# Editing a nanobody against TusB

The target is the sulfurtransferase complex subunit TusB from Ferrimonas: MLHTQSRSPADSDALELMLRTLTPGDGVLLMQDAVIAATLPHWQQVLAGRPCYALREDLEARGLISRVRVPIEVVDYDKFVQLTLEFEKVQAW

The starting binder is a 115-residue nanobody: QLQLVESGGGLVQAGGSMRLSCAASRNAGYRWVGWHRQAPGKQRELVAKIDGDGISYADSVKGRFTISRDNTKNTVYLQMNSLKVEDTAVYYCAAFEASTMQIYWGQGTQVTVSS

The site centers on a target helix bearing Y77, D78, F80, V81, Q82, T84 and L85, with loop residues M31 and Q32 and the acidic E57 nearby. Numbering is sequential along each chain rather than following an antibody scheme.

All structures and binding outcomes here are computed, and none has been tested experimentally. Each step edits the reference, meaning the best design so far, beginning with the starting binder.

## Step 1: G54Y+M101S+I103L

Binder G54 has no steady target contact. In CDR3, M101 touches target M31 and Q32, and I103 touches target F80, V81 and T84. What is the predicted outcome of G54Y+M101S+I103L?

Result: A large reduction. The variant cannot be placed reliably on the target, so contacts cannot show which edit matters.

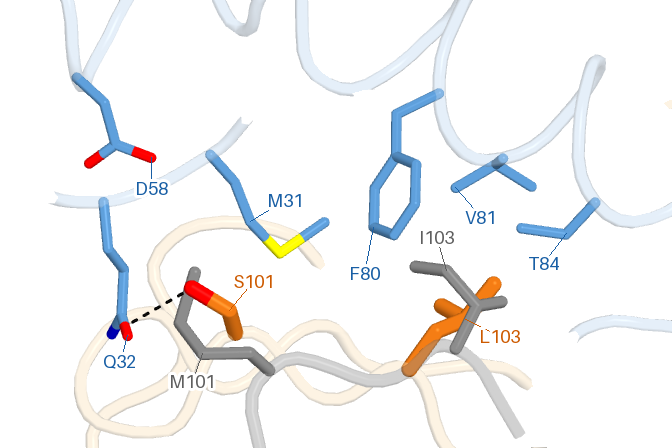
M101S and I103L are shown with target M31, Q32, D58, F80, V81 and T84, with old side chains gray, new ones orange and target residues blue. These views use one predicted model apiece and draw its polar contacts as dashes; some don't hold up in repeat predictions, and the text doesn't count them.

## Step 2: W32A+F96I+M101T

Binder W32, in CDR1, lies against target Y77 and V81 and hydrogen-bonds to D78. In CDR3, F96 meets target Y77 and F80, and M101 meets target M31 and Q32. What is the modeled effect of W32A+F96I+M101T?

Result: Strongly negative. No dependable pose emerges. Losing the broad tryptophan ring may contribute, but these edits cannot be separated.

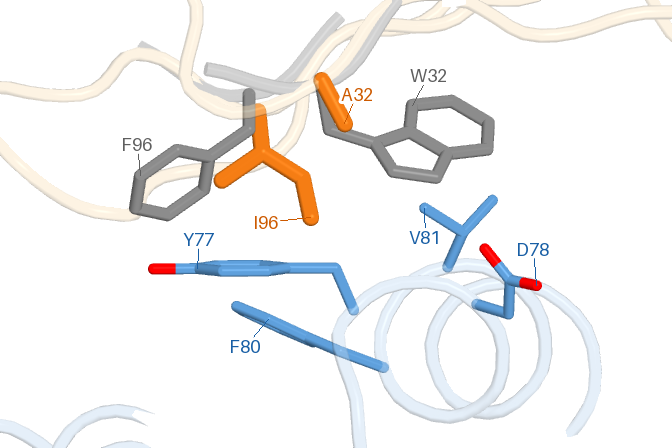
F96I and W32A are overlaid on the earlier pose beside target Y77, D78, F80 and V81.

## Step 3: F96Y+I103L

Binder F96 and I103 together cover target Y77, F80, V81 and T84. Does F96Y+I103L make the nanobody bind better?

Result: No, predicted binding is far worse. The placement is uncertain. Either the added hydroxyl or leucine's different branching might fit this mostly nonpolar patch poorly.

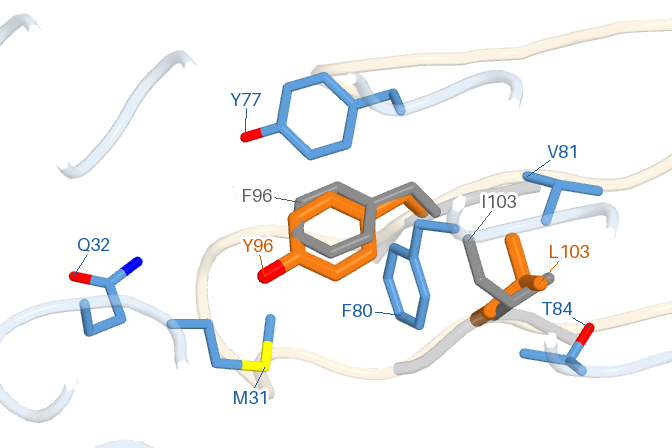
I103L and F96Y appear with target M31, Q32, Y77, F80, V81 and T84.

## Step 4: R31K

Binder R31, in CDR1, forms a salt bridge with target E57 and rests on Y77. Would R31K help the binder stick?

Result: No, it worsens predicted binding. Lysine keeps the positive charge and both interactions, so the contacts do not explain the drop.

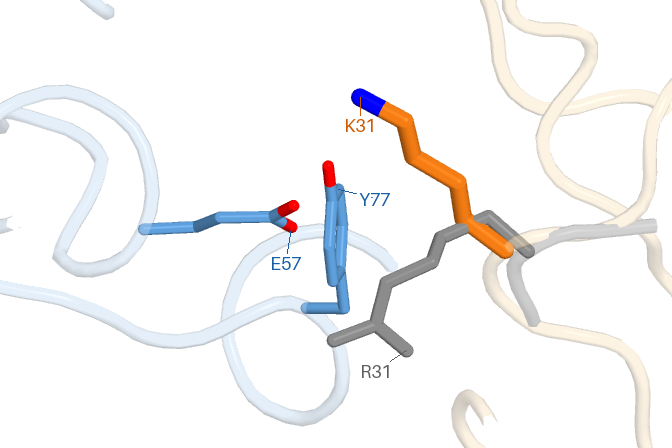
R31K is shown beside target E57 and Y77.

## Step 5: I103N

Binder I103 sits against target F80, V81 and T84. What binding outcome is expected from I103N?

Result: A large reduction. No convincing complex forms in the model. Asparagine's amide probably pays a price for shedding water beside nonpolar side chains.

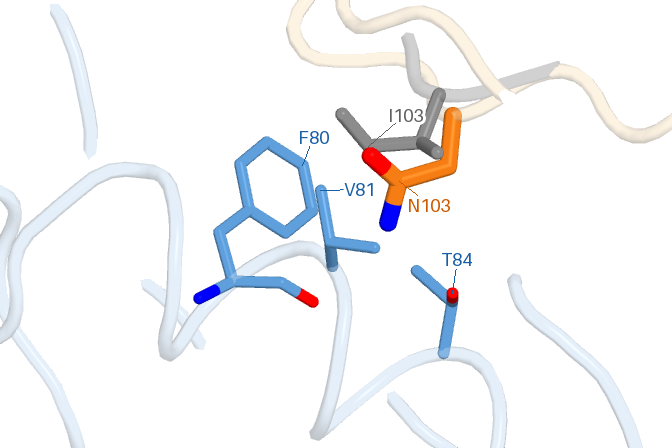
I103N is overlaid on the earlier pose beside target F80, V81 and T84.

## Step 6: F96I

The ring of binder F96 touches target Y77 and F80. What is the predicted effect of F96I alone?

Result: Positive. This variant becomes the reference. I96 keeps both contacts and adds target V81, while binder M101 now reaches target Y77. A compact, branched side chain seems to fit this helix surface better than a flat ring. The same edit appears in step 2, showing how a combination can hide a useful change.

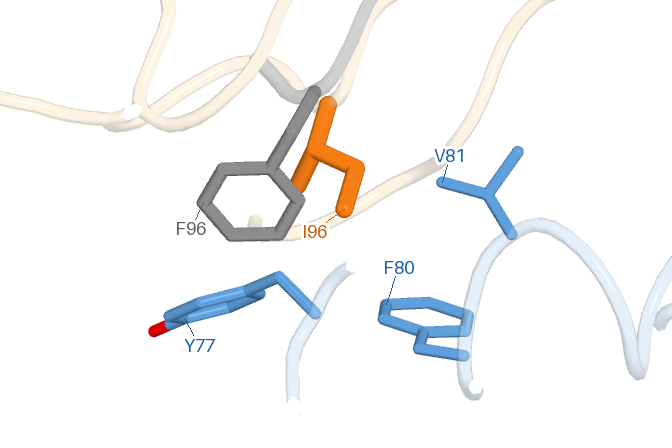
F96I is shown against target Y77, F80 and V81.

## Step 7: K49G

Binder K49, in CDR2, lies against target D78 and forms a salt bridge with it. Does K49G improve binding?

Result: No, computed binding is much worse. Glycine only grazes target D78. Binder H36, L46 and D51 gain packing, but I96 loses target Y77, and framework W105 loses its hydrogen bond to target T84. The salt bridge likely helps hold the whole interface in position.

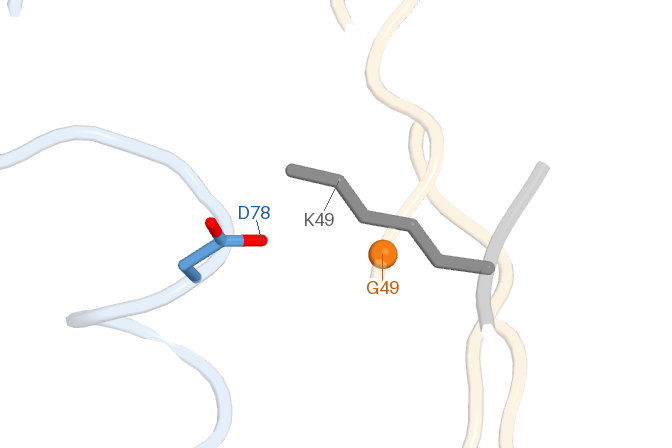
K49G is shown beside target D78.

## Step 8: W32F

Binder W32 contacts target Y77 and V81 and hydrogen-bonds to D78. Would W32F give a firmer hold?

Result: No, predicted binding falls sharply. F32 retains only target V81. Its smaller ring has no hydrogen-bond donor, suggesting that aromatic character alone is insufficient here.

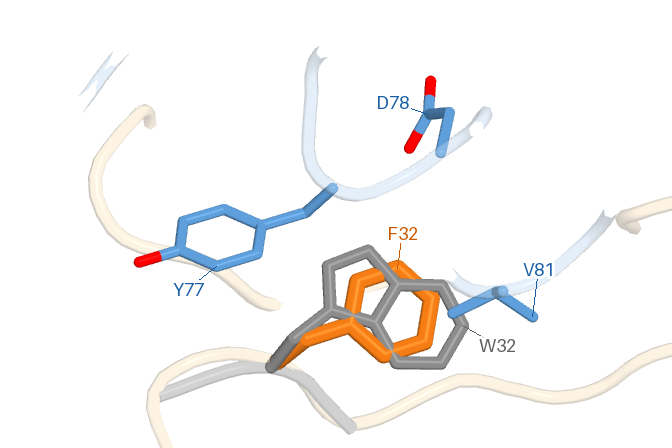
W32F appears with target Y77, D78 and V81.

## Step 9: R31F+W32Y+I96S

Binder R31 pairs with target E57, W32 bonds to target D78, and both join I96 around target Y77. What is the computed outcome of R31F+W32Y+I96S?

Result: A large reduction. The pose is unresolved. Lost charge, altered ring shape and reduced nonpolar surface could each contribute.

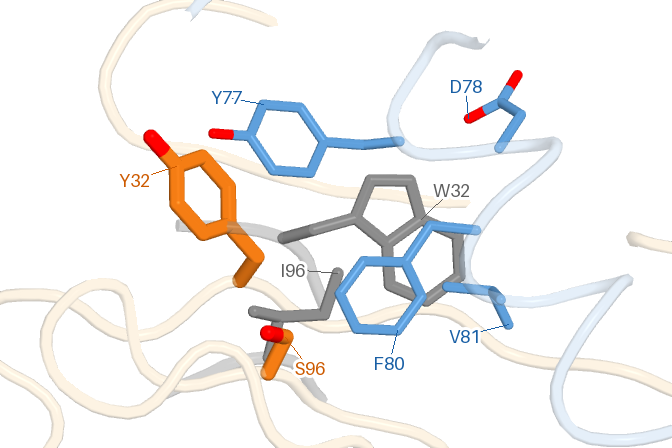
W32Y and I96S are overlaid on the earlier pose beside target Y77, D78, F80 and V81.

## Step 10: D51E

Binder D51, in CDR2, sits near the similarly negative target D78. What is the predicted effect of D51E?

Result: Neutral, so the reference stays. The longer E51 reaches target Y77 but remains near D78. The added packing appears to offer little while the like charges persist.

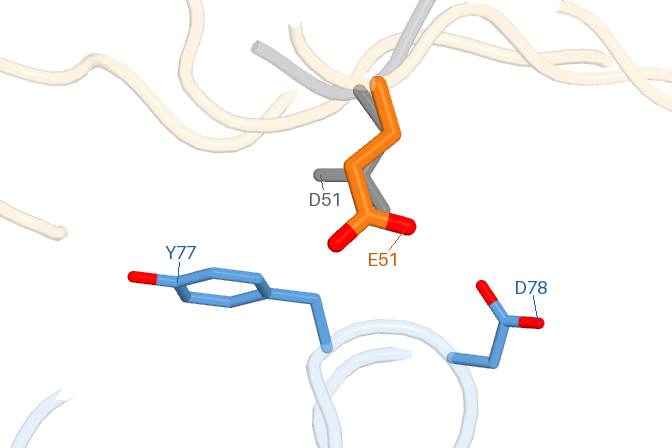
D51E is shown beside target Y77 and D78.

## Step 11: I96N

Binder I96 nestles among target Y77, F80 and V81. Does I96N strengthen binding?

Result: No, modeled binding is far weaker. There is no trustworthy pose to inspect. Asparagine is roughly isoleucine's size, so its polarity is the likely problem.

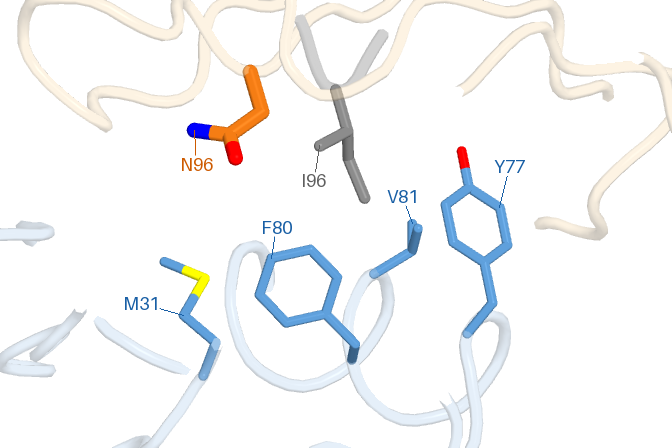
I96N appears with target M31, Y77, F80 and V81.

## Step 12: R31K+D51E+I103T

In the reference, binder R31 contacts target E57 and Y77, D51 lies near target D78, and I103 touches target V81 and T84. Would R31K+D51E+I103T help the binder stick?

Result: Yes, predicted binding improves, and all three edits enter the reference. K31 keeps arginine's contacts, E51 adds target Y77, and T103 touches target F80 and T84.

Singly, R31K is unfavorable and D51E neutral, which points to I103T or to the edits acting together. Unlike asparagine, threonine preserves isoleucine's branch next to the backbone, a shape that may suit this spot.

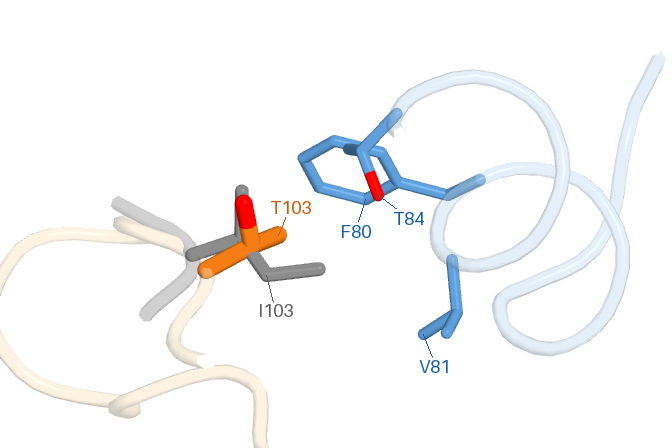
I103T is shown against target F80, V81 and T84.

## Step 13: W32Y+I96E

Binder W32 and I96 share target Y77 and V81, and respectively reach target D78 and F80. What outcome is predicted for W32Y+I96E?

Result: A large reduction. The binder has no reliable placement. Burying a negative charge in a nonpolar patch is plausibly costly, though replacing tryptophan may also matter.

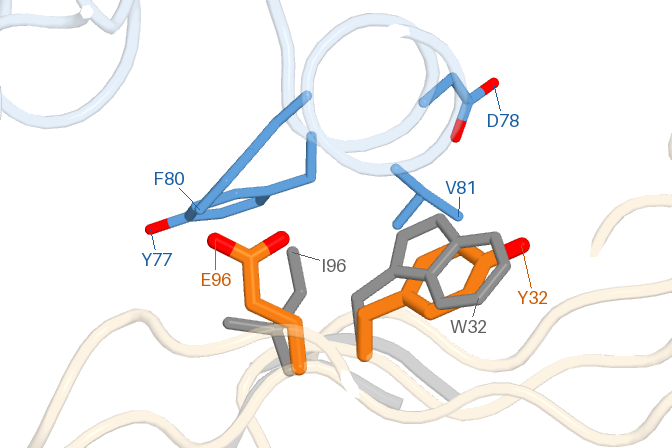
I96E and W32Y are overlaid on the earlier pose beside target Y77, D78, F80 and V81.

## Step 14: S99A+T103V

In the binder's CDR3, S99 makes no lasting target contact, while T103 touches target F80 and T84. What is the modeled effect of S99A+T103V?

Result: Positive, and both edits join the reference. A99 still has no steady partner, whereas V103 adds target V81. Valine keeps threonine's shape but swaps its hydroxyl for a methyl, probably a better match to this surface. An indirect contribution from A99 remains possible.

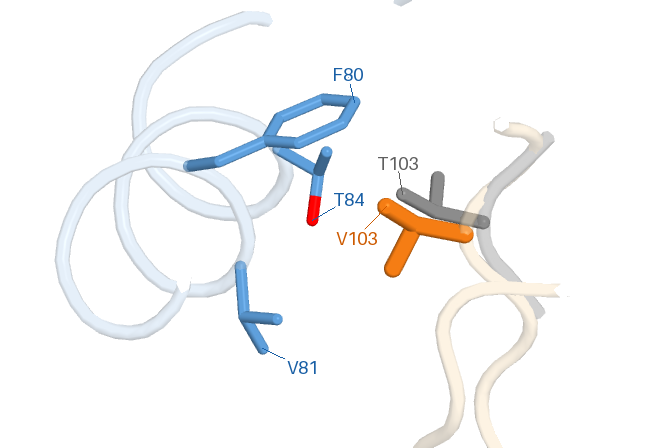
T103V is shown against target F80, V81 and T84.

## Step 15: E51L+A94V+M101D

Binder E51 touches target Y77 near the acidic E57 and D78. In CDR3, A94 grazes target V81, and M101 meets target M31 and Y77. Does E51L+A94V+M101D improve binding?

Result: No, predicted binding is far worse. L51 scarcely reaches target Y77 and D78. V94 gains target V81 as binder V103 loses it. D101 contacts target M31, Q32 and L55 but approaches the negative D58. That repulsion and the lost packing may both contribute.

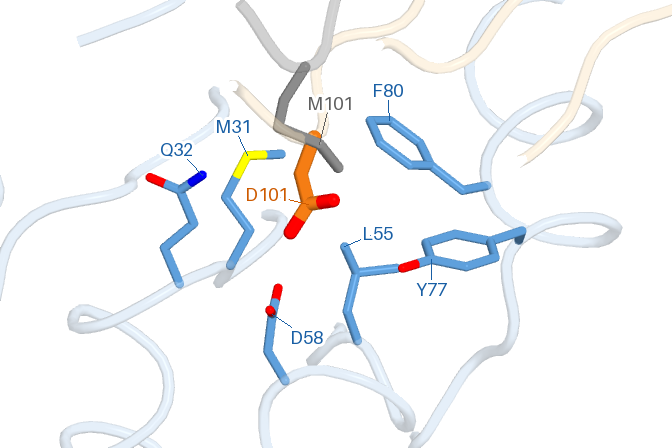
M101D appears with target M31, Q32, L55, D58, Y77 and F80.

## Step 16: I96V

Binder I96 contacts target Y77, F80 and V81. Would I96V make the binder hold more tightly?

Result: No, predicted binding stays roughly level, and the reference is unchanged. V96 keeps only target Y77, while binder E51 is no longer close to target E57. Reduced repulsion might offset the lost packing.

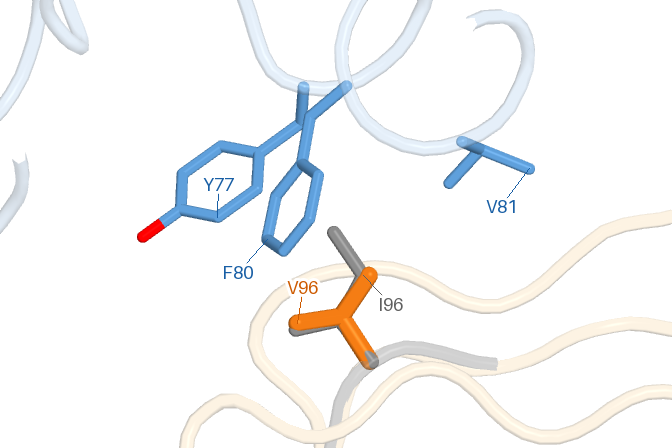
I96V is shown against target Y77, F80 and V81.

## The final design and what TusB wants

The best design comes from step 14 and carries R31K+D51E+F96I+S99A+I103V. It is predicted to bind far better than the start, with a confidently modeled interface.

Final sequence: QLQLVESGGGLVQAGGSMRLSCAASRNAGYKWVGWHRQAPGKQRELVAKIEGDGISYADSVKGRFTISRDNTKNTVYLQMNSLKVEDTAVYYCAAIEAATMQVYWGQGTQVTVSS

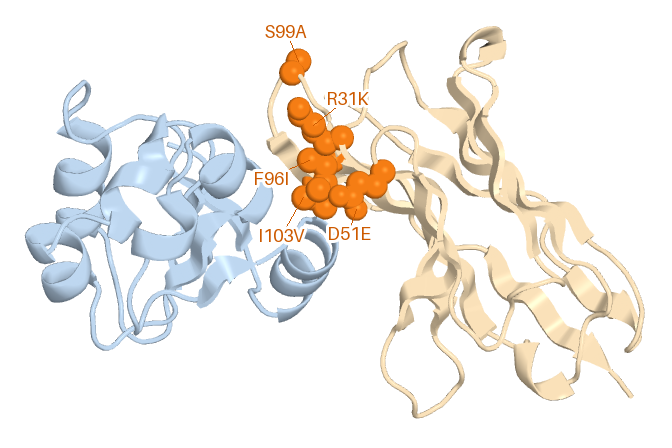
The final complex shows the target in pale blue and the binder in pale orange, with side chains that differ from the start as orange spheres.

The predictions favor compact, nonpolar side chains branched next to the backbone over target Y77, F80 and V81: isoleucine or valine at binder position 96, and valine at 103. They also favor keeping binder W32 and K49, which meet target D78 with a hydrogen bond and a salt bridge, respectively.

Around this core, binder K31, E51 and M101 touch target Y77, and M101 also reaches target M31. K31's salt bridge is not seen in the final model, and the edits at 31, 51 and 99 have no demonstrated benefit alone. Framework R44 and W105 cover target L85, with W105 also contacting target V81 and T84, but neither is varied.

The predictions disfavor asparagine at binder positions 96 and 103, phenylalanine at 32 and glycine at 49. Acidic side chains at 96 or 101 also look risky, though that evidence comes only from combined edits.